Student: The target is the cobalamin biosynthesis protein CbiX from Ramlibacter.

Target sequence: MTRPAVILFGHGSRDPAWREPMDALALRISELSPDTAVICAFLELQAPDFAAAMTELARGGADRVTVLPMFLGVGKHARKDLPRLVEAARVAHPGVSVHLLPSVGERADVLDLLANAVLQADP

Starting nanobody sequence: QVQLVESGGGSVQAGGSLRLSCVASGDTFGFLILGWFRQAPGKEREGVAALQTILGQTYYADSVKGRFTVSLDNAKNTVYLQMNSLKPEDTALYYCAAARIWTLDWDLPRVYKYWGQGTQVTVSA

Here is the predicted structure of the unmutated complex.
């Protein structure tokens, strides 16, 4: 039996409202897959950070973690810092398979969805 | 299959204290928020307190801040609600709930997929 988990990873903000779209996505994932644990984690300015999220999931017995970076733009920190954090997590938690997805801004399916949304007639 | 069972309800006089317990059994993998809700007759179910398992952050409804404390005993898979300085308006059916997401919407019932049957708390004047 697998124990799947998802980390939605964002930059973070001092404004607690900033994470609301990520929380909404977490709820949608939970509705589609009730057995999947879902955590929002942040690079800075908000808790938890990536390492803390990985520690909690590993402690709880997760065996597979999928990471979705919630970036439209991919800055130096996101391009370099997140892969380093994922590799550190793999070393720290060797029993957990960590799969890092492309960021939302790099995904063709996301870009197609957004393009279609812009081009729709105004409701 | 997940089961949540509350206990510790009862009748007390105003100013008294009660400690509710909620024991989780079955597949508790990924429980990231453990919450307490209550529902008085004729009212909507409302969030009372919650604990997020990462970093131990706790949240409370304004009406119970300073009087109620939520805590978790991981070894026993048990969530507690310590209720002090009870008032007649605390009279309600109290529910334990659990969610496999981590979110700031701790008091939104839709977040929680697992619920207990409830335990009655009655506070007399």
């Amino acid at each position: 039996m697998t124990r799947p988990a998802v980390i939605l990873f964002g930059h973070g903000s001092r404004d607690p409202a900033w994470r609301e779209p990520m929380d909404a996505l977490a709820l949608r994932i939970s509705e589609l897959s009730p057995d999947t644990a879902v955590i929002c984690a942040f690079l800075e300015l908000q808790a938890p950070d990536f390492a803390a999220a990985m520690t909690e999931l590993a402690r709880g017995g997760a065996d597979r973690v999928t990471v979705l970076p919630m970036f439209l733009g991919v800055g130096k920190h996101a391009r370099k810092d997140l892969p380093r954090l994922v590799e550190a997590a793999r070393v720290a938690h060797p029993g957990v398979s960590v799969h890092l997805l492309p960021s939302v801004g790099e995904r063709a399916d996301v870009l197609d969805l957004l393009a279609n949304a812009v081009l729709q007639a105004d409701p | 299959q997940v089961q949540l069972v509350e206990s510790g309800g009862g009748s007390v006089q105003a100013g008294g204290s009660l400690r509710l317990s909620c024991v989780a059994s079955g597949d508790t993998f990924g429980f990231l928020i453990l919450g307490w809700f209550r529902q008085a007759p004729g009212k909507e179910r409302e969030g009372v307190a919650a604990l997020q398992t990462i970093l131990g952050q706790t949240y409370y409804a304004d009406s119970v801040k300073g009087r109620f404390t939520v805590s978790l005993d991981n070894a026993k898979n048990t969530v507690y609600l310590q209720m002090n300085s009870l008032k007649p308006e605390d009279t309600a059916l109290y529910y334990c709930a659990a969610a496999r997401i981590w979110t700031l919407d701790w008091d939104l019932p839709r977040v929680y997929k697992y619920w207990g049957q409830g335990t009655q708390v009655t506070v007399s004047a």

Tutor: Every structure and binding outcome here is a computed prediction, and nothing has been measured.

Student: Numbering each chain sequentially, the first mutant combines Gly30Asn, Thr103Val, Leu104Pro and Lys113Arg. Beforehand, Gly30 grazes target Ala37, Thr103 hydrogen-bonds to target Asp23, Leu104 rests on target Arg19, and Lys113 skims target Ser30 and Glu31. Is predicted affinity enhanced?

Tutor: Yes, enhanced, and this mutant becomes the parent. In CDR1, Asn30 nestles against target Ala37, Leu57 and Gly60, making a backbone hydrogen bond with Gly60, although binder Phe29 loses some packing. In CDR3, Val103 touches target Asp23, Pro104 meets target Arg19 and Asp23, and Arg113 reaches target Pro34. Asn30 may anchor its loop while proline stiffens CDR3, but no substitution can be credited alone.

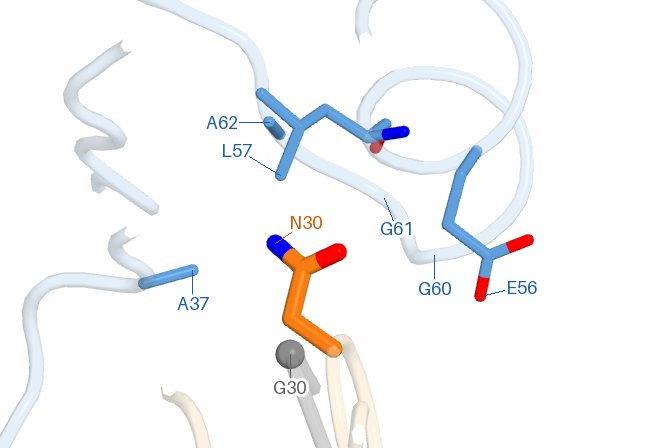
Gly30Asn near target Ala37, Leu57 and Gly60, with the old side chain gray, the new one orange and target residues blue. The close-ups each come from a single predicted structure, whose polar contacts are dashed; some don't hold up in repeat predictions, and the text doesn't count them.

Student: Val103 lies against Asp23 on a target helix. Would a Val103Ala mutant lose grip?

Tutor: Yes, its predicted grip loosens, so valine stays. Alanine makes no lasting contact, probably because a methyl group is too short to reach the helix.

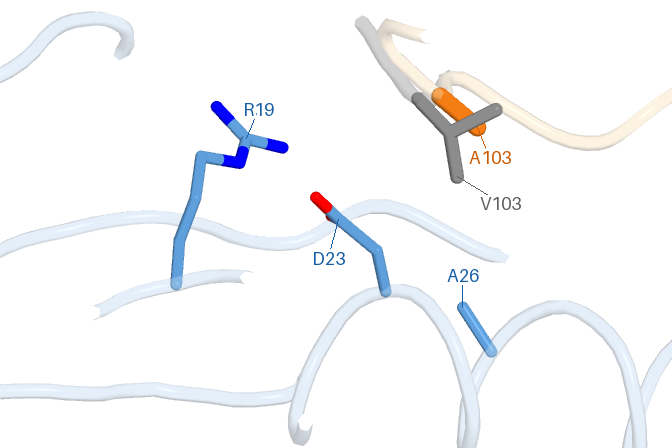
Val103Ala beside target Arg19, Asp23 and Ala26.

Student: Trp102 in CDR3 pairs its backbone with Val38 on a target strand and covers target Ile39 and Pro48. Does Trp102Phe improve complementarity?

Tutor: No, modelled binding is about unchanged, and the parent stands. Phenylalanine keeps the backbone hydrogen bond but gives up the packing on Ile39 and Pro48, suggesting that the larger ring adds little overall.

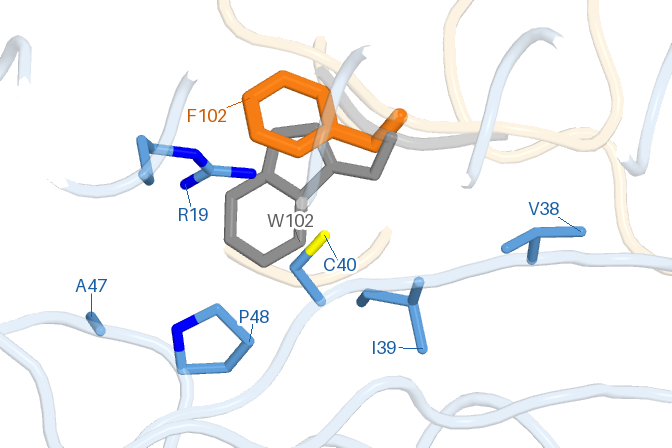
Trp102Phe near target Val38, Ile39 and Pro48.

Student: Leu32 touches target Glu56, and Thr53 hydrogen-bonds to it. Arg100 lies along target Asp35 and Ala37 while pairing with Val38, and Arg113 meets target Pro34. Do Leu32Val, Thr53Asn, Arg100Ser and Arg113His together enhance affinity?

Tutor: No, predicted affinity is diminished, and none is kept. Val32 shifts to target Ile39 and His113 to target Ser30. Asn53 touches Glu56 without the hydrogen bond, Ser100 retains only the backbone pairing, and binder Asn30 leaves target Gly60. These losses plausibly outweigh new hydrogen bonds to the target's Pro34 backbone, though the blame cannot be divided.

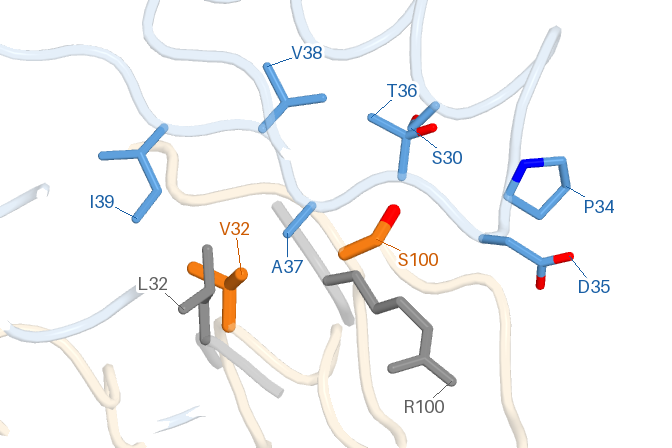
Arg100Ser and Leu32Val along the target stretch from Pro34 to Ile39.

Student: Ile101 in CDR3 sits between helix and strand, against target Leu27, Ser30 and Val38. Would Ile101Trp loosen the grip?

Tutor: Yes, the computed grip loosens greatly, so isoleucine stays. Tryptophan keeps those neighbours and adds target Ala26, but may be too bulky to settle there. Binder Asp27 also comes near the like-charged target Asp35. Touching more residues need not mean fitting better.

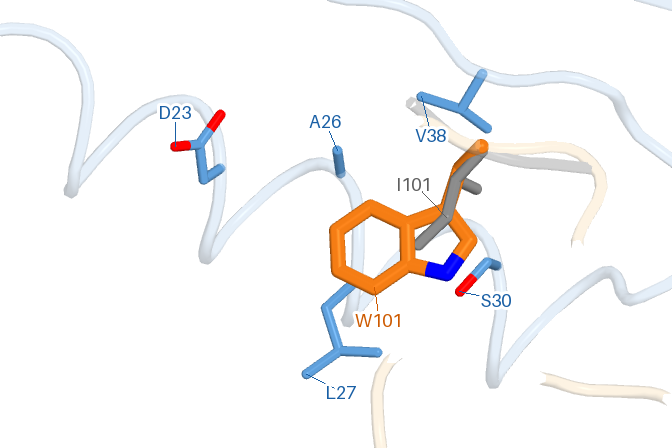
Ile101Trp among target Ala26, Leu27, Ser30 and Val38.

Student: In CDR1, Phe29 leans on target Arg3, and Phe31 just brushes target Glu56. Does Phe29Met with Phe31Val improve the fit?

Tutor: No, predicted binding worsens, and the parent is retained. Met29 touches target Arg3 and Gly60, while Val31 has no stable partner. Binder Asn30 loses its hydrogen bond with Gly60, and binder Arg100 leaves target Ala37. One or both rings may help shape the loop.

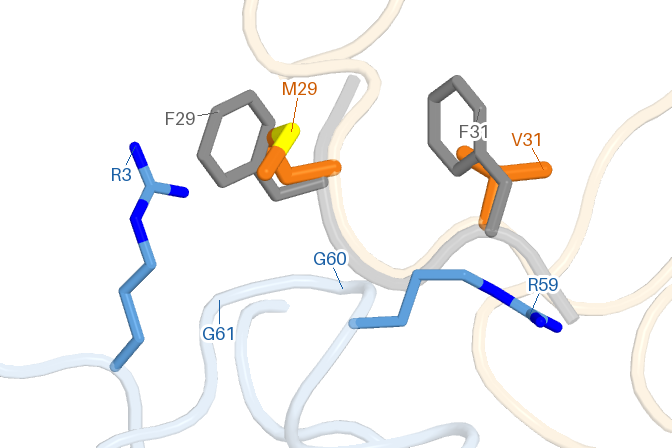
Phe29Met and Phe31Val with target Arg3, Arg59 and Gly60.

Student: Pro104 contacts target Arg19 and Asp23. Does Pro104Arg show enhanced affinity over the parent?

Tutor: No, predicted affinity is comparable, so proline remains. Arginine lies against target Pro16 and Arg19, forms a salt bridge with target Glu20, and hydrogen-bonds through its backbone to Asp23. The cost of ordering a flexible side chain and stripping away its water may cancel those gains.

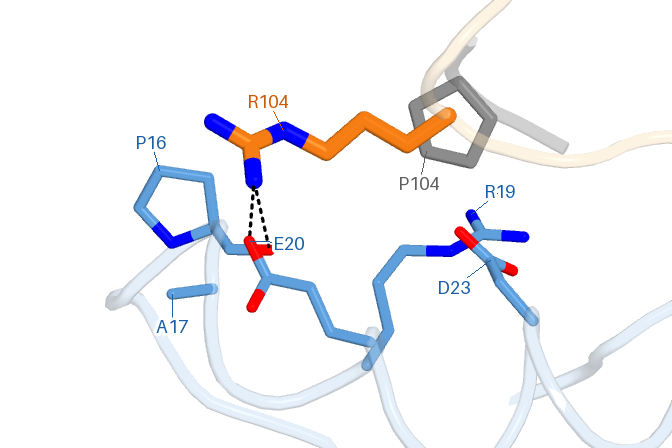
Pro104Arg near target Pro16, Arg19, Glu20 and Asp23.

Student: Binder Asp27 forms a salt bridge with target Arg3, Leu32 and Thr53 hold target Glu56, and Val111 touches target Leu27. Would a mutant with Asp27Thr, Leu32Met, Thr53Ser and Val111Thr lose grip?

Tutor: Yes, its grip is expected to loosen, and it is set aside. Thr27, Met32 and Ser53 all lack persistent target contacts, and Thr111 scarcely reaches Leu27. Binder Phe31 and Trp102 pick up packing, but Phe29 and Asn30 lose contacts. Weaker attachment around Arg3 and Glu56 is a plausible cause.

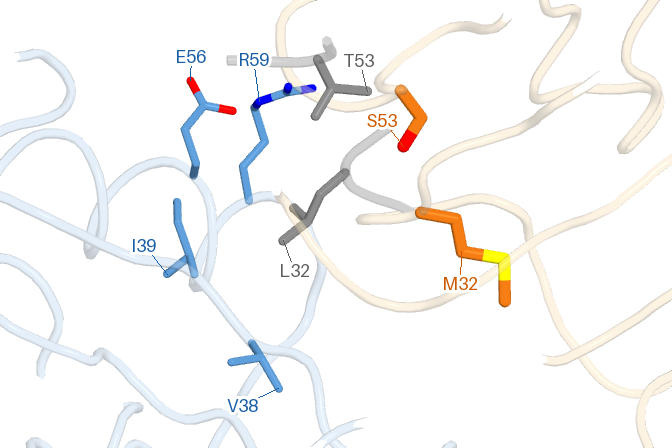
Leu32Met and Thr53Ser near target Ile39 and Glu56.

Student: Val103 touches target Asp23, while Arg110 only grazes target Leu27 and Glu31. Does Val103Phe with Arg110Ala improve complementarity?

Tutor: No, computed binding is much the same, so the parent stays. Phe103 spans Asp23 and Leu27, and Ala110 makes no regular contact. Position 103 seems to accept a larger hydrophobic group, although a gain at one site could hide a loss at the other.

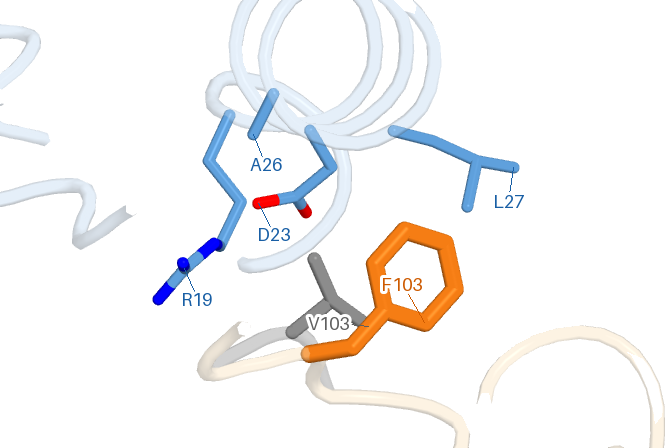
Val103Phe beside target Asp23 and Leu27.

Student: Leu32 in CDR1 rests against target Glu56. Does Leu32Phe raise affinity?

Tutor: No, it is comparable in the prediction, and leucine is kept. The ring reaches target Ala37, Ile39 and Leu57. Meanwhile, hydrogen bonds from binder Asn30 and Thr53 disappear, and binder Ile54 leaves target Pro48. New hydrophobic packing appears to be traded for existing contacts.

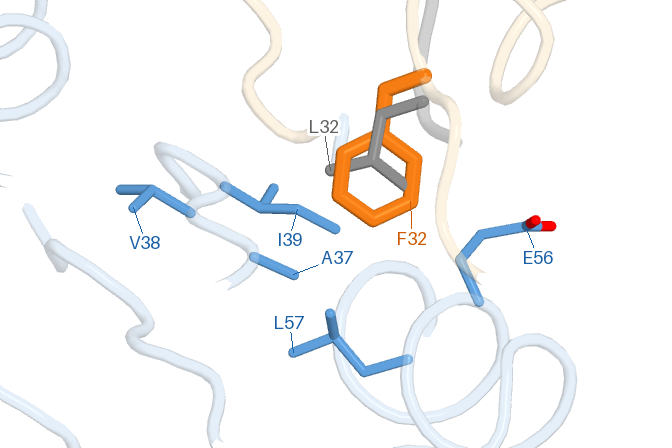
Leu32Phe among target Ala37, Ile39, Glu56 and Leu57.

Student: Neither Leu55 in CDR2 nor Asp105 in CDR3 touches the target consistently. Would Leu55Asp with Asp105Ser weaken the grip?

Tutor: No, the predicted grip tightens, making this the new parent. Neither new residue makes a lasting contact, though binder Tyr114 gains a hydrogen bond to the backbone of target Pro34. The contacts don't really explain the gain. Asp105 lies near target Asp23 in the starting design, so reduced repulsion is one possibility.

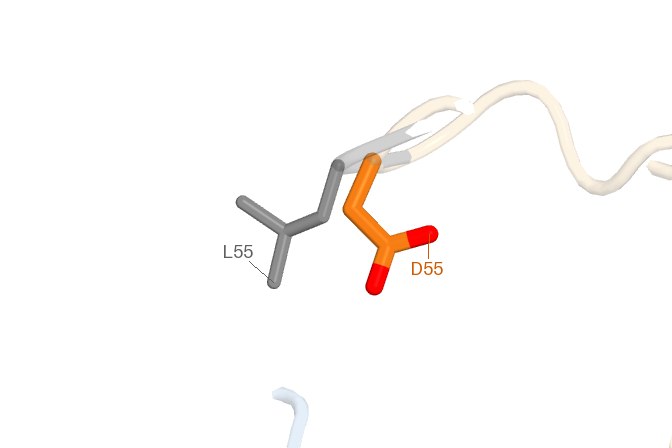
Leu55Asp, with no target residue close enough to be drawn.

Student: In this parent, Trp102 holds only its backbone pairing with target Val38. Does Trp102Ala improve the fit?

Tutor: Yes, modelled binding improves, and Ala102 joins the parent. The pairing survives, and neighbouring binder Ile101 now also reaches target Ala26. A backbone hydrogen bond needs no large side chain, so removing the ring may let the loop settle. Phenylalanine, being still bulky, presumably offers no such relief.

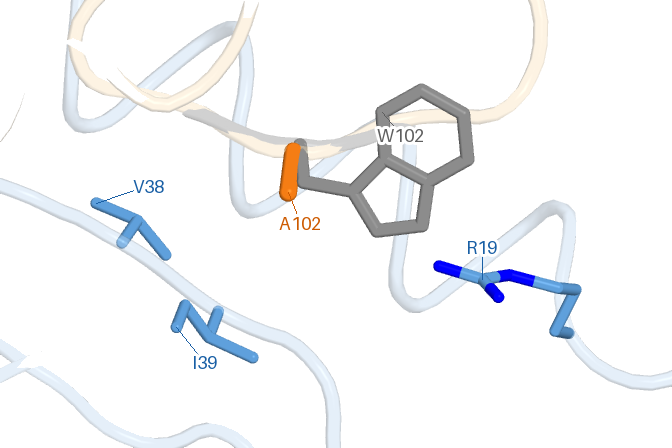
Trp102Ala near target Arg19, Val38 and Ile39.

Student: Ile54 in CDR2 bridges target Pro48 and Glu56. Does Ile54Ala enhance affinity?

Tutor: No, predicted affinity is sharply diminished, so isoleucine stays. Alanine still touches Glu56 but misses Pro48, and binder Arg100 loses its hydrogen bond to the backbone of target Pro34. The larger hydrophobic side chain probably fills a space that alanine leaves open.

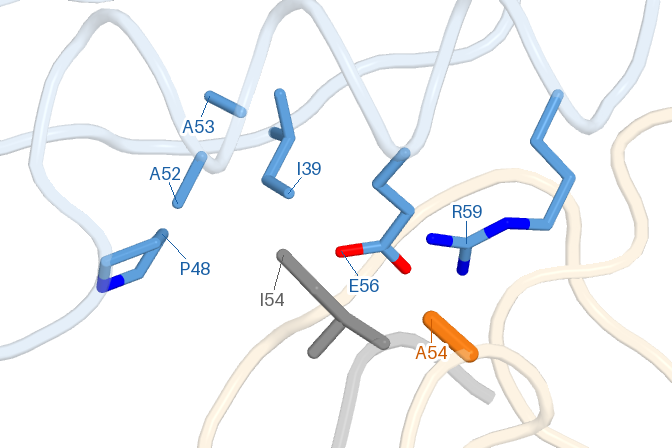
Ile54Ala near target Pro48, Ala53 and Glu56.

Student: Suppose Ile54Ala, at that Pro48 and Glu56 contact, comes with Gln57Thr, at a CDR2 position with no regular target partner. Would that mutant lose grip?

Tutor: Yes, its computed grip is looser than the parent's, and it is dropped. Ala54 again misses Pro48, and Thr57 gains no stable contact. Binder Asn30 lets go of target Leu57, and binder Thr53 loses its hydrogen bond to Glu56, suggesting that the disturbance spreads along this target helix.

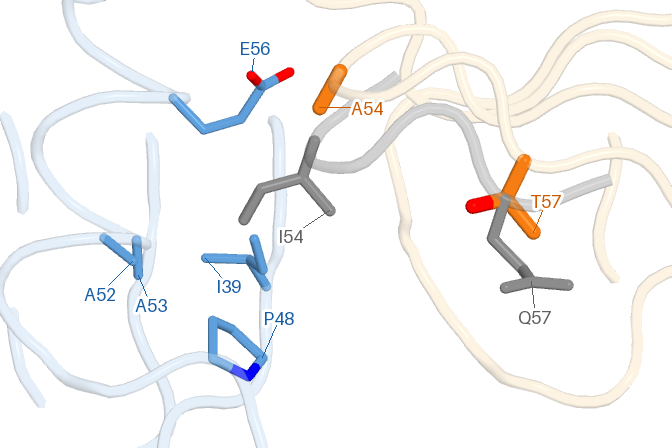
Ile54Ala and Gln57Thr with target Ile39, Pro48 and Glu56.

Student: Leu108 in CDR3 also lacks a stable target contact. Does pairing Leu108Glu with Ile54Ala improve complementarity?

Tutor: No, predicted binding worsens, and the parent stands. Glu108 finds no lasting partner. Binder Arg110 gains a salt bridge with target Glu31, but Ala54 misses target Pro48 and binder Asn30 again leaves target Leu57. The shortened side chain at 54 is the likely common cause.

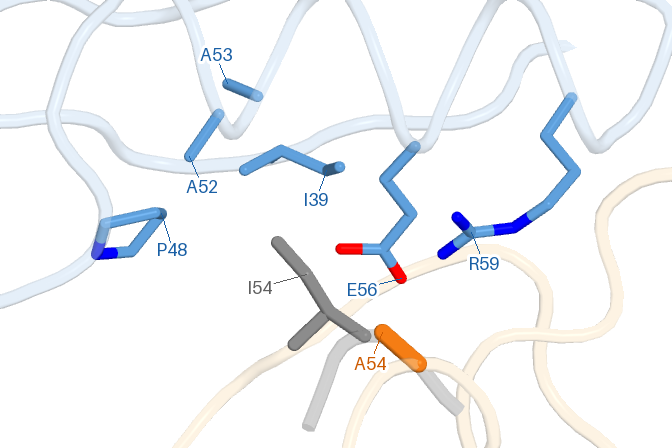
Ile54Ala in this mutant, near target Pro48, Ala52 and Glu56.

Student: Asn30 holds target Ala37, Leu57 and Gly60, and Ile54 spans target Pro48 and Glu56. Arg100 follows target Pro34 through Val38, while Ile101 meets target Ala26, Leu27, Ser30 and Val38. Do Asn30Thr, Ile54Asn, Arg100Gly and Ile101Met together enhance affinity?

Tutor: No, predicted affinity falls steeply, and the parent is kept. The mutant cannot be placed reliably on the target, so its contacts are unknown. Changing several well-connected residues at once probably removes too much support, but their separate effects are unresolved.

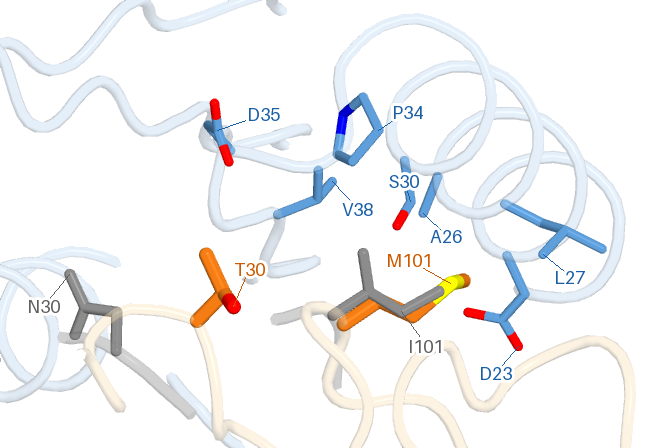
Asn30Thr and Ile101Met with target Leu27, Ser30, Pro34 and Val38.

Student: Which design comes out best overall?

Tutor: The parent carrying Gly30Asn, Leu55Asp, Trp102Ala, Thr103Val, Leu104Pro, Asp105Ser and Lys113Arg. It is predicted to bind far better than the start, with a confidently modelled interface.

Final sequence: QVQLVESGGGSVQAGGSLRLSCVASGDTFNFLILGWFRQAPGKEREGVAALQTIDGQTYYADSVKGRFTVSLDNAKNTVYLQMNSLKPEDTALYYCAAARIAVPSWDLPRVYRYWGQGTQVTVSA

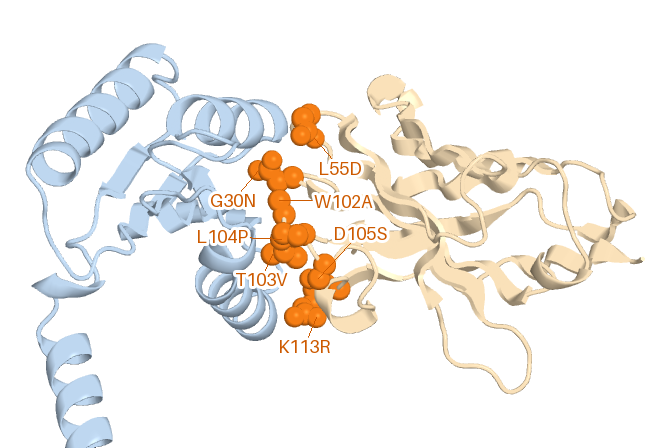
The whole final complex, with the target pale blue, the binder pale orange and side chains that differ from the start as orange spheres.

Student: What does this target want from a binder?

Tutor: The predictions favor a CDR3 whose backbone pairs with target Val38 through positions 100 and 102. Around that pairing, they favor a long arginine at 100 lying along target Pro34 to Ala37, isoleucine at 101 between helix and strand, and a small alanine at 102. Position 103 does better with enough bulk to reach target Asp23, while 104 accepts proline or arginine.

In CDR2, they favor hydrophobic Ile54 reaching target Pro48. Thr53 bonding to target Glu56 and CDR1's Asn30 bonding to the target backbone at Leu57 and Gly60 also look useful. Their support comes from combined substitutions, however, as does that for Arg100, the CDR1 phenylalanines and the binder's Asp55 and Ser105 pair.

The predictions argue against tryptophan at 101, alanine at 54 or 103, and replacing several anchoring residues at once. They favor side chains sized to their sites, since an added ring or salt bridge can bring new contacts without improving predicted binding.